Shaping a nanobody interface against a DUF1918 domain

A site that mixes charged, polar and nonpolar groups poses a difficult chemical problem: a binder must cover the nonpolar surface while compensating the polar groups for the water they lose. The target here, a DUF1918 domain-containing protein from Actinomycetota, presented such a site, built mostly from loops. All structures and binding outcomes described here were computed predictions, not measurements.

The target sequence was: MEIGTRVEVRNNFDHEWARGFEVIEVDMVSEEPAYRVKRTADGRPLPVWFTEDSIREERRGRGMWWV

The starting nanobody was: QVQLQESGGGLVQAGGSLRLSCAASGSVTSLNDAGWYRQAPGKQREFVAISLGSFLLYAGSVKGRFTISRDNAKNTVYLQMNSLEPEDTAVYYCNVYQGGTEYWGQGTQVTVSA

Predicted structure:
């Protein structure tokens, strides 16, 4: 994923996914990519790095079409 | 301006519990975005927990032991700390994000003895 990608992130409490974030930083120092995000509504950056198992591309305009 | 005052710190033995409180005053509109950080001597300030409305994140080192919560009627954020370890010794700071600005308290000392 690249900077500017709209994403969902998974909390580490109850493992629920939350929408409304955007990638602002990518770290490739280790072999596993890590990502920092901001909340799109107000641009607030989150204070954590997300690994690939805790971040996914947001599915806009398709996944909720039928529901 | 928002002012934050932490309380509830102290000395506790390993395995014990503490509950930290962070009372917010001043121009507070909400506590939807609040968090806790800590800093041990000689170390960088470390993320502990953050609340973004109902979305909660914890540092891996405290997951399952610490719980962030809030009482909007009292303008207060809490950190329940259980199963404390000596490595949890630090000054704990609360913060609130409001209007594009992060506000910080002065911190409260937590000391966990073996």

Residues were numbered sequentially along each chain, not by an antibody scheme. In the starting model, the binder's CDR1 residue Asp33 formed salt bridges with target Arg39 and Arg44. Its CDR2 lay against the target's Val9 to Phe13 stretch and, together with framework Phe47, covered target Leu46, Pro47 and Val48.

The first candidate combined two CDR3 mutations, tyrosine 97 to glutamate and glutamate 102 to aspartate, and predicted binding weakened relative to the start. Binder Tyr97 had rested against target Arg44, which Glu102 only grazed. The mutant could not be placed reliably on the target, and this comparison could not separate the two changes.

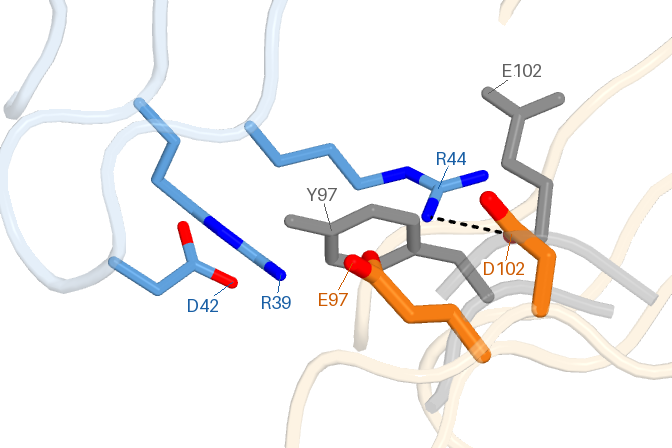
Tyrosine 97 to glutamate and glutamate 102 to aspartate, with old side chains gray, new ones orange, and target Arg39, Asp42 and Arg44 blue. These views use one predicted model apiece and draw its polar contacts as dashes; some don't hold up in repeat predictions, and the text doesn't count them.

Carrying aspartate 33 to tyrosine, the binder was predicted to bind worse than the starting design. No dependable bound structure emerged, but a neutral ring could not have preserved the salt bridges to target Arg39 and Arg44, a plausible reason for the loss.

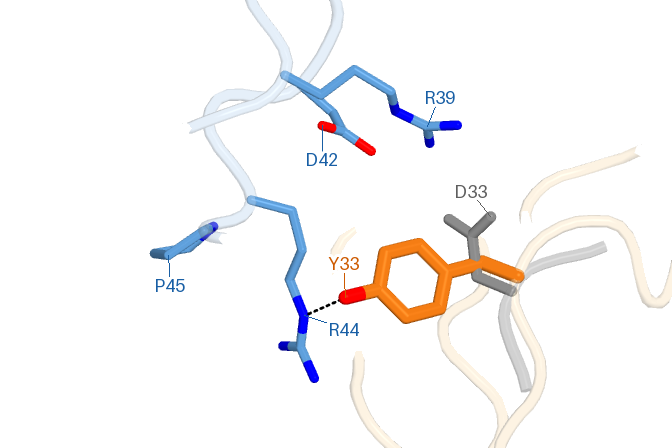
Aspartate 33 to tyrosine, with target Arg39, Asp42 and Arg44.

Introducing phenylalanine 55 to arginine in CDR2 gave looser predicted binding. The ring had lain against target Val9, Arg10, Asn11 and Ala18. The new arrangement was uncertain, although a positive charge seemed ill suited to a partly nonpolar surface beside another arginine.

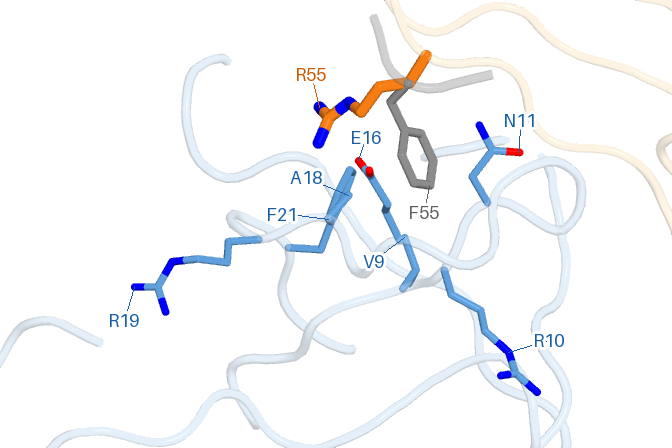
Phenylalanine 55 to arginine, with target Val9, Arg10, Asn11 and Ala18.

Tyrosine 97 to glutamate was then modelled alone, and it appeared to impair binding. The complex was again too uncertain to interpret. An acid might have been expected to attract target Arg44, but it apparently could not replace the ring that had lain against that residue.

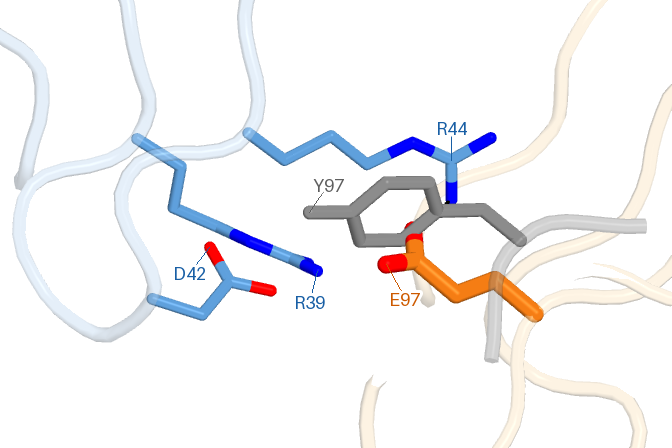
Tyrosine 97 to glutamate, with target Arg39, Asp42 and Arg44.

For leucine 56 to isoleucine in CDR2, the prediction suggested no real difference in affinity. Both isomers touched target Phe13, presumably offering it similar nonpolar surface. Leucine was retained.

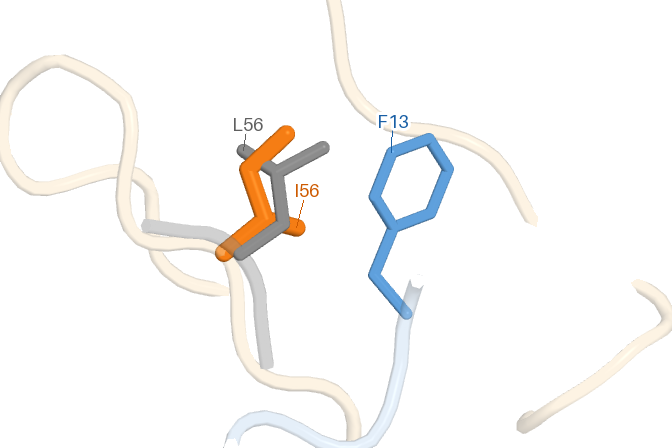
Leucine 56 to isoleucine, with target Phe13.

When tyrosine 97 to aspartate was introduced, the computed verdict was impaired binding, and the starting sequence remained the best design so far. As with glutamate, no trustworthy placement was found. Both acids removed the ring from target Arg44, suggesting that its contact mattered more here than opposite charge.

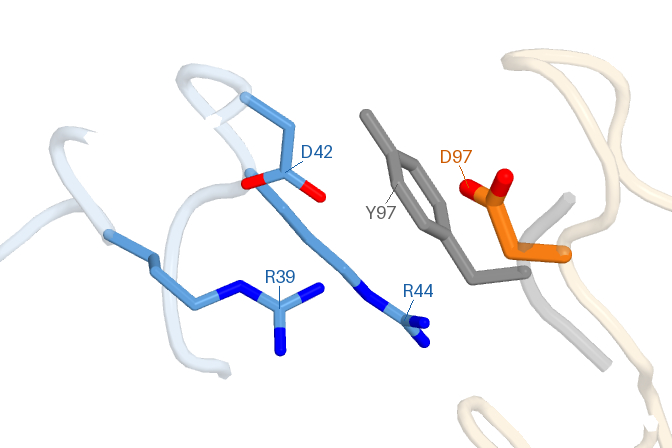
Tyrosine 97 to aspartate, with target Arg39, Asp42 and Arg44.

The next candidate paired phenylalanine 55 to tryptophan with tyrosine 58 to phenylalanine, both in CDR2, and predicted binding improved greatly. Binder Trp55 kept the old ring's contacts, reached target Leu46 and Phe50, and hydrogen-bonded to the backbone of target Glu16. Its indole offered both a broader face and an NH donor, which phenylalanine lacks.

Binder Phe58, like the tyrosine before it, touched target Phe13 and made a backbone hydrogen bond to target Asn12, while binder Leu57 gained contact with target Val48. The contacts pointed toward tryptophan, although this pairing alone could not assign credit. Both mutations were carried forward.

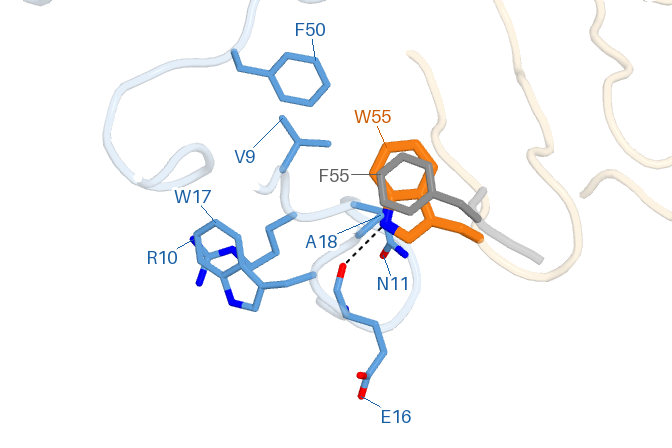
Phenylalanine 55 to tryptophan, with target Val9, Arg10, Asn11, Glu16, Ala18 and Phe50.

With aspartate 33 to tyrosine on this new background, the binder was expected to bind worse than the best design so far. Tyrosine lay against target Arg39 and Arg44 and hydrogen-bonded to the latter, but the salt bridges were gone, and binder Trp55 lost touch with target Phe50. Neutral contacts seemed a poor substitute for charge pairing.

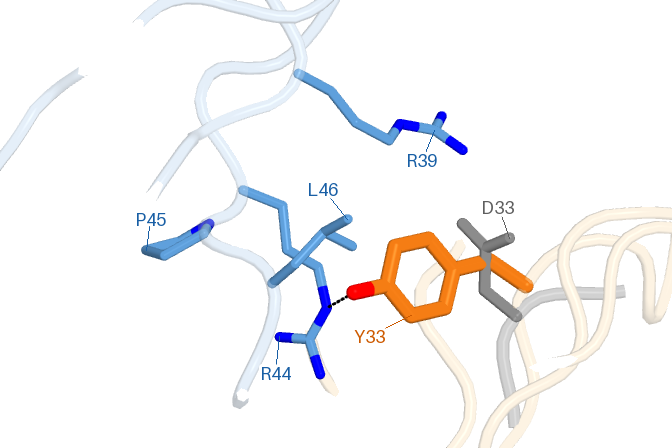
Aspartate 33 to tyrosine, with target Arg39, Arg44, Pro45 and Leu46.

Introducing phenylalanine 58 to tryptophan gave much looser predicted binding. The residue kept its contacts with target Asn12 and Phe13. Elsewhere, binder Trp55 parted from target Phe50, framework Lys63 exchanged packing against target Asn12 for a hydrogen bond to its backbone, and binder Tyr97 reached target Asp42. The bulkier ring may have shifted the interface, but these changes did not readily explain so large a loss.

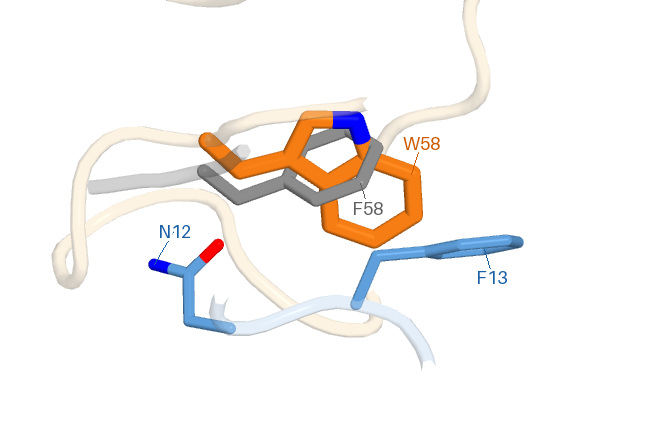
Phenylalanine 58 to tryptophan, with target Asn12 and Phe13.

The reversion of tryptophan 55 to phenylalanine was modelled next, and it appeared to impair binding severely. The smaller ring gave up target Leu46 and Phe50 and the hydrogen bond to Glu16. Because binder Phe58 stayed in place, this candidate isolated the tryptophan and supported it as the main source of the earlier gain.

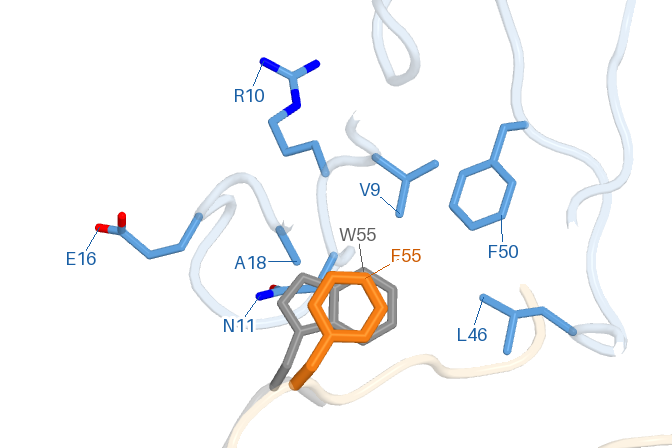
Tryptophan 55 to phenylalanine, with target Val9, Glu16, Leu46 and Phe50.

For tryptophan 55 to leucine, the prediction indicated a large loss of affinity. Leucine touched target Val9, Asn11, Ala18 and Phe21, but no longer engaged Arg10, Glu16, Leu46 or Phe50. Binder Leu52 also lost target Phe21, and a new hydrogen bond from binder Asn95 to target Arg44 did not compensate. Nonpolar character alone seemed insufficient, and tryptophan stayed.

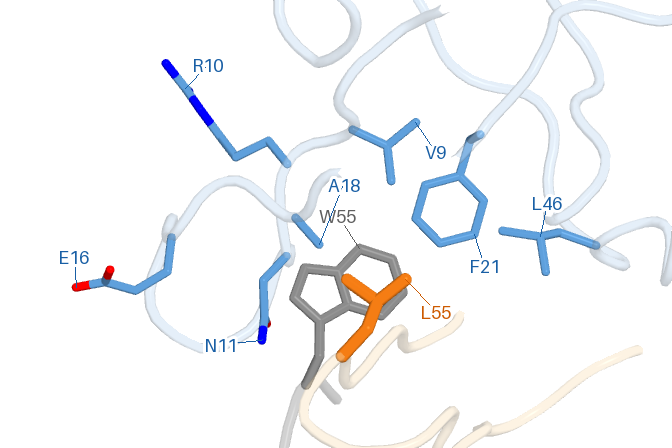
Tryptophan 55 to leucine, with target Val9, Asn11, Ala18 and Phe21.

When tyrosine 97 to histidine was introduced, the computed verdict was essentially no change. Histidine preserved the contact with target Arg44 and added a hydrogen bond to it. A smaller ring apparently sufficed, but the extra bond brought no evident benefit, and tyrosine was kept.

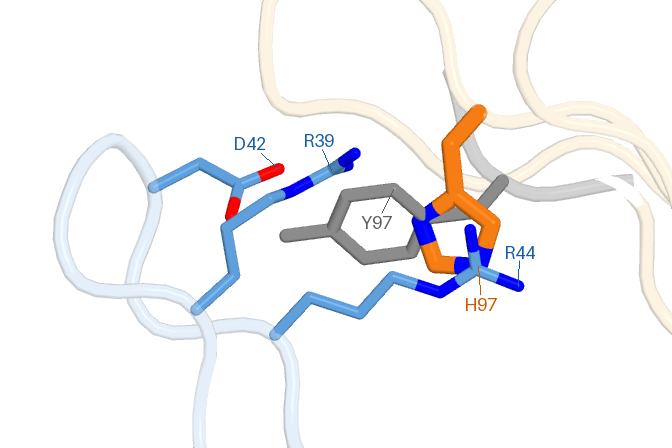
Tyrosine 97 to histidine, with target Arg39, Asp42 and Arg44.

The CDR2 mutation leucine 57 to valine left predicted binding about level with the best design so far. Leucine had touched target Asn11, Asn12, Val48 and Phe50, whereas valine reached only Val48. A new backbone hydrogen bond from binder Leu56 to target Asn11 may have offset the lost packing. The mutation was not adopted.

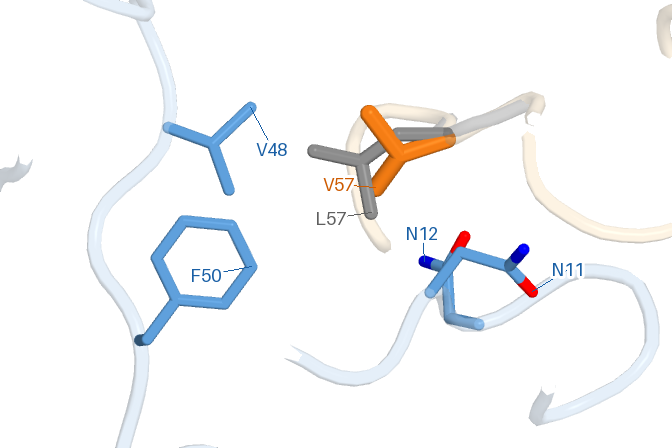
Leucine 57 to valine, with target Asn11, Asn12, Val48 and Phe50.

Carrying tyrosine 97 to tryptophan, the binder was predicted to bind much like the best design so far. The indole stayed against target Arg44 and both touched and hydrogen-bonded to target Asp42. Tyrosine remained, and the series suggested that this position needed a flat ring but was tolerant of its size.

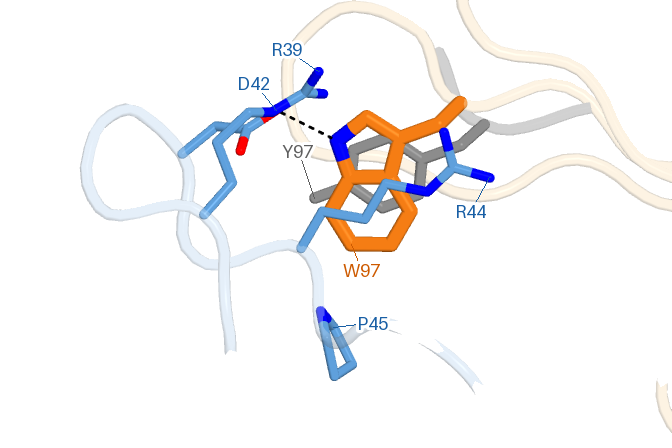
Tyrosine 97 to tryptophan, with target Arg39, Asp42 and Arg44.

Introducing leucine 57 to threonine gave tighter predicted binding. Threonine relinquished target Val48 and Phe50, stayed against Asn11, and formed hydrogen bonds with both the backbone and side chain of Asn12. Binder Leu56 gained its backbone bond to target Asn11, while binder Trp55 lost contact with target Leu46. Valine, of nearly the same shape, had allowed that same Leu56 bond without benefit, so the threonine hydroxyl was the likely difference. This mutation was carried forward.

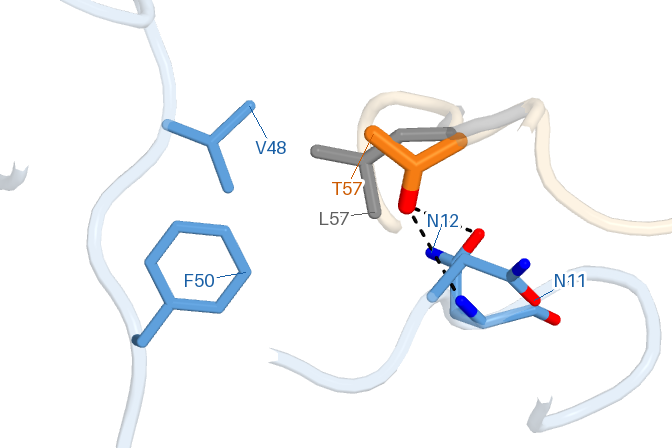
Leucine 57 to threonine, with target Asn11, Asn12, Val48 and Phe50.

Glutamate 102 to phenylalanine was modelled in CDR3, and it appeared to enhance binding. Where the acid had only brushed target Arg44, the ring lay against it, plausibly because aromatic faces associate well with arginine's flat, cationic group. Binder Asp33 also no longer sat close to the like-charged target Asp42, which may have eased repulsion. The mutation was kept.

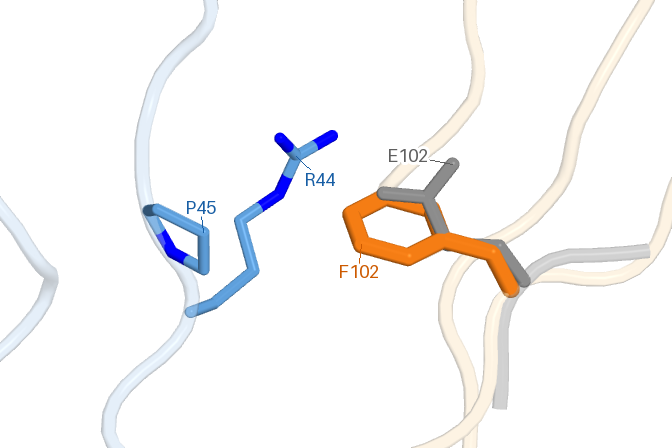
Glutamate 102 to phenylalanine, with target Arg44 and Pro45.

The best design overall carried Trp55, Thr57, Phe58 and Phe102, and was predicted to bind far better than the start, with a confidently modelled interface.

Its sequence was: QVQLQESGGGLVQAGGSLRLSCAASGSVTSLNDAGWYRQAPGKQREFVAISLGSWLTFAGSVKGRFTISRDNAKNTVYLQMNSLEPEDTAVYYCNVYQGGTFYWGQGTQVTVSA

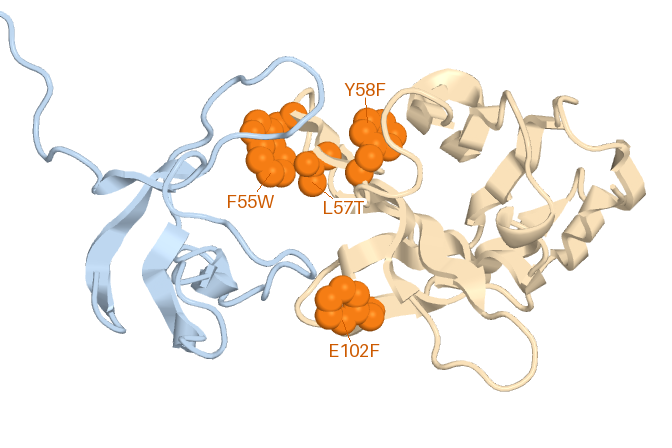
The final complex, with the target pale blue, the binder pale orange, and side chains that differ from the start as orange spheres.

Taken together, the predictions favored a CDR2 that combined packing with well-placed hydrogen bonds. Binder position 55 mattered greatly, with tryptophan covering the surface around target Val9 and Ala18 and bonding to the Glu16 backbone. Position 57 was best served by a small hydroxyl-bearing residue facing target Asn12, while leucine or isoleucine at 56 and a single aromatic ring at 58 suited target Phe13. Around target Arg39 and Arg44, the predictions favored aspartate at binder position 33 for salt bridges, with rings at 97 and 102 against Arg44. The binder's contacts through Tyr37, Phe47, Ile50 and Leu52 covered target Leu46 to Val48, but these residues were never varied. The choices to avoid, on predicted binding, were acids at 97, tyrosine at 33, tryptophan at 58, and arginine, leucine or phenylalanine in place of Trp55.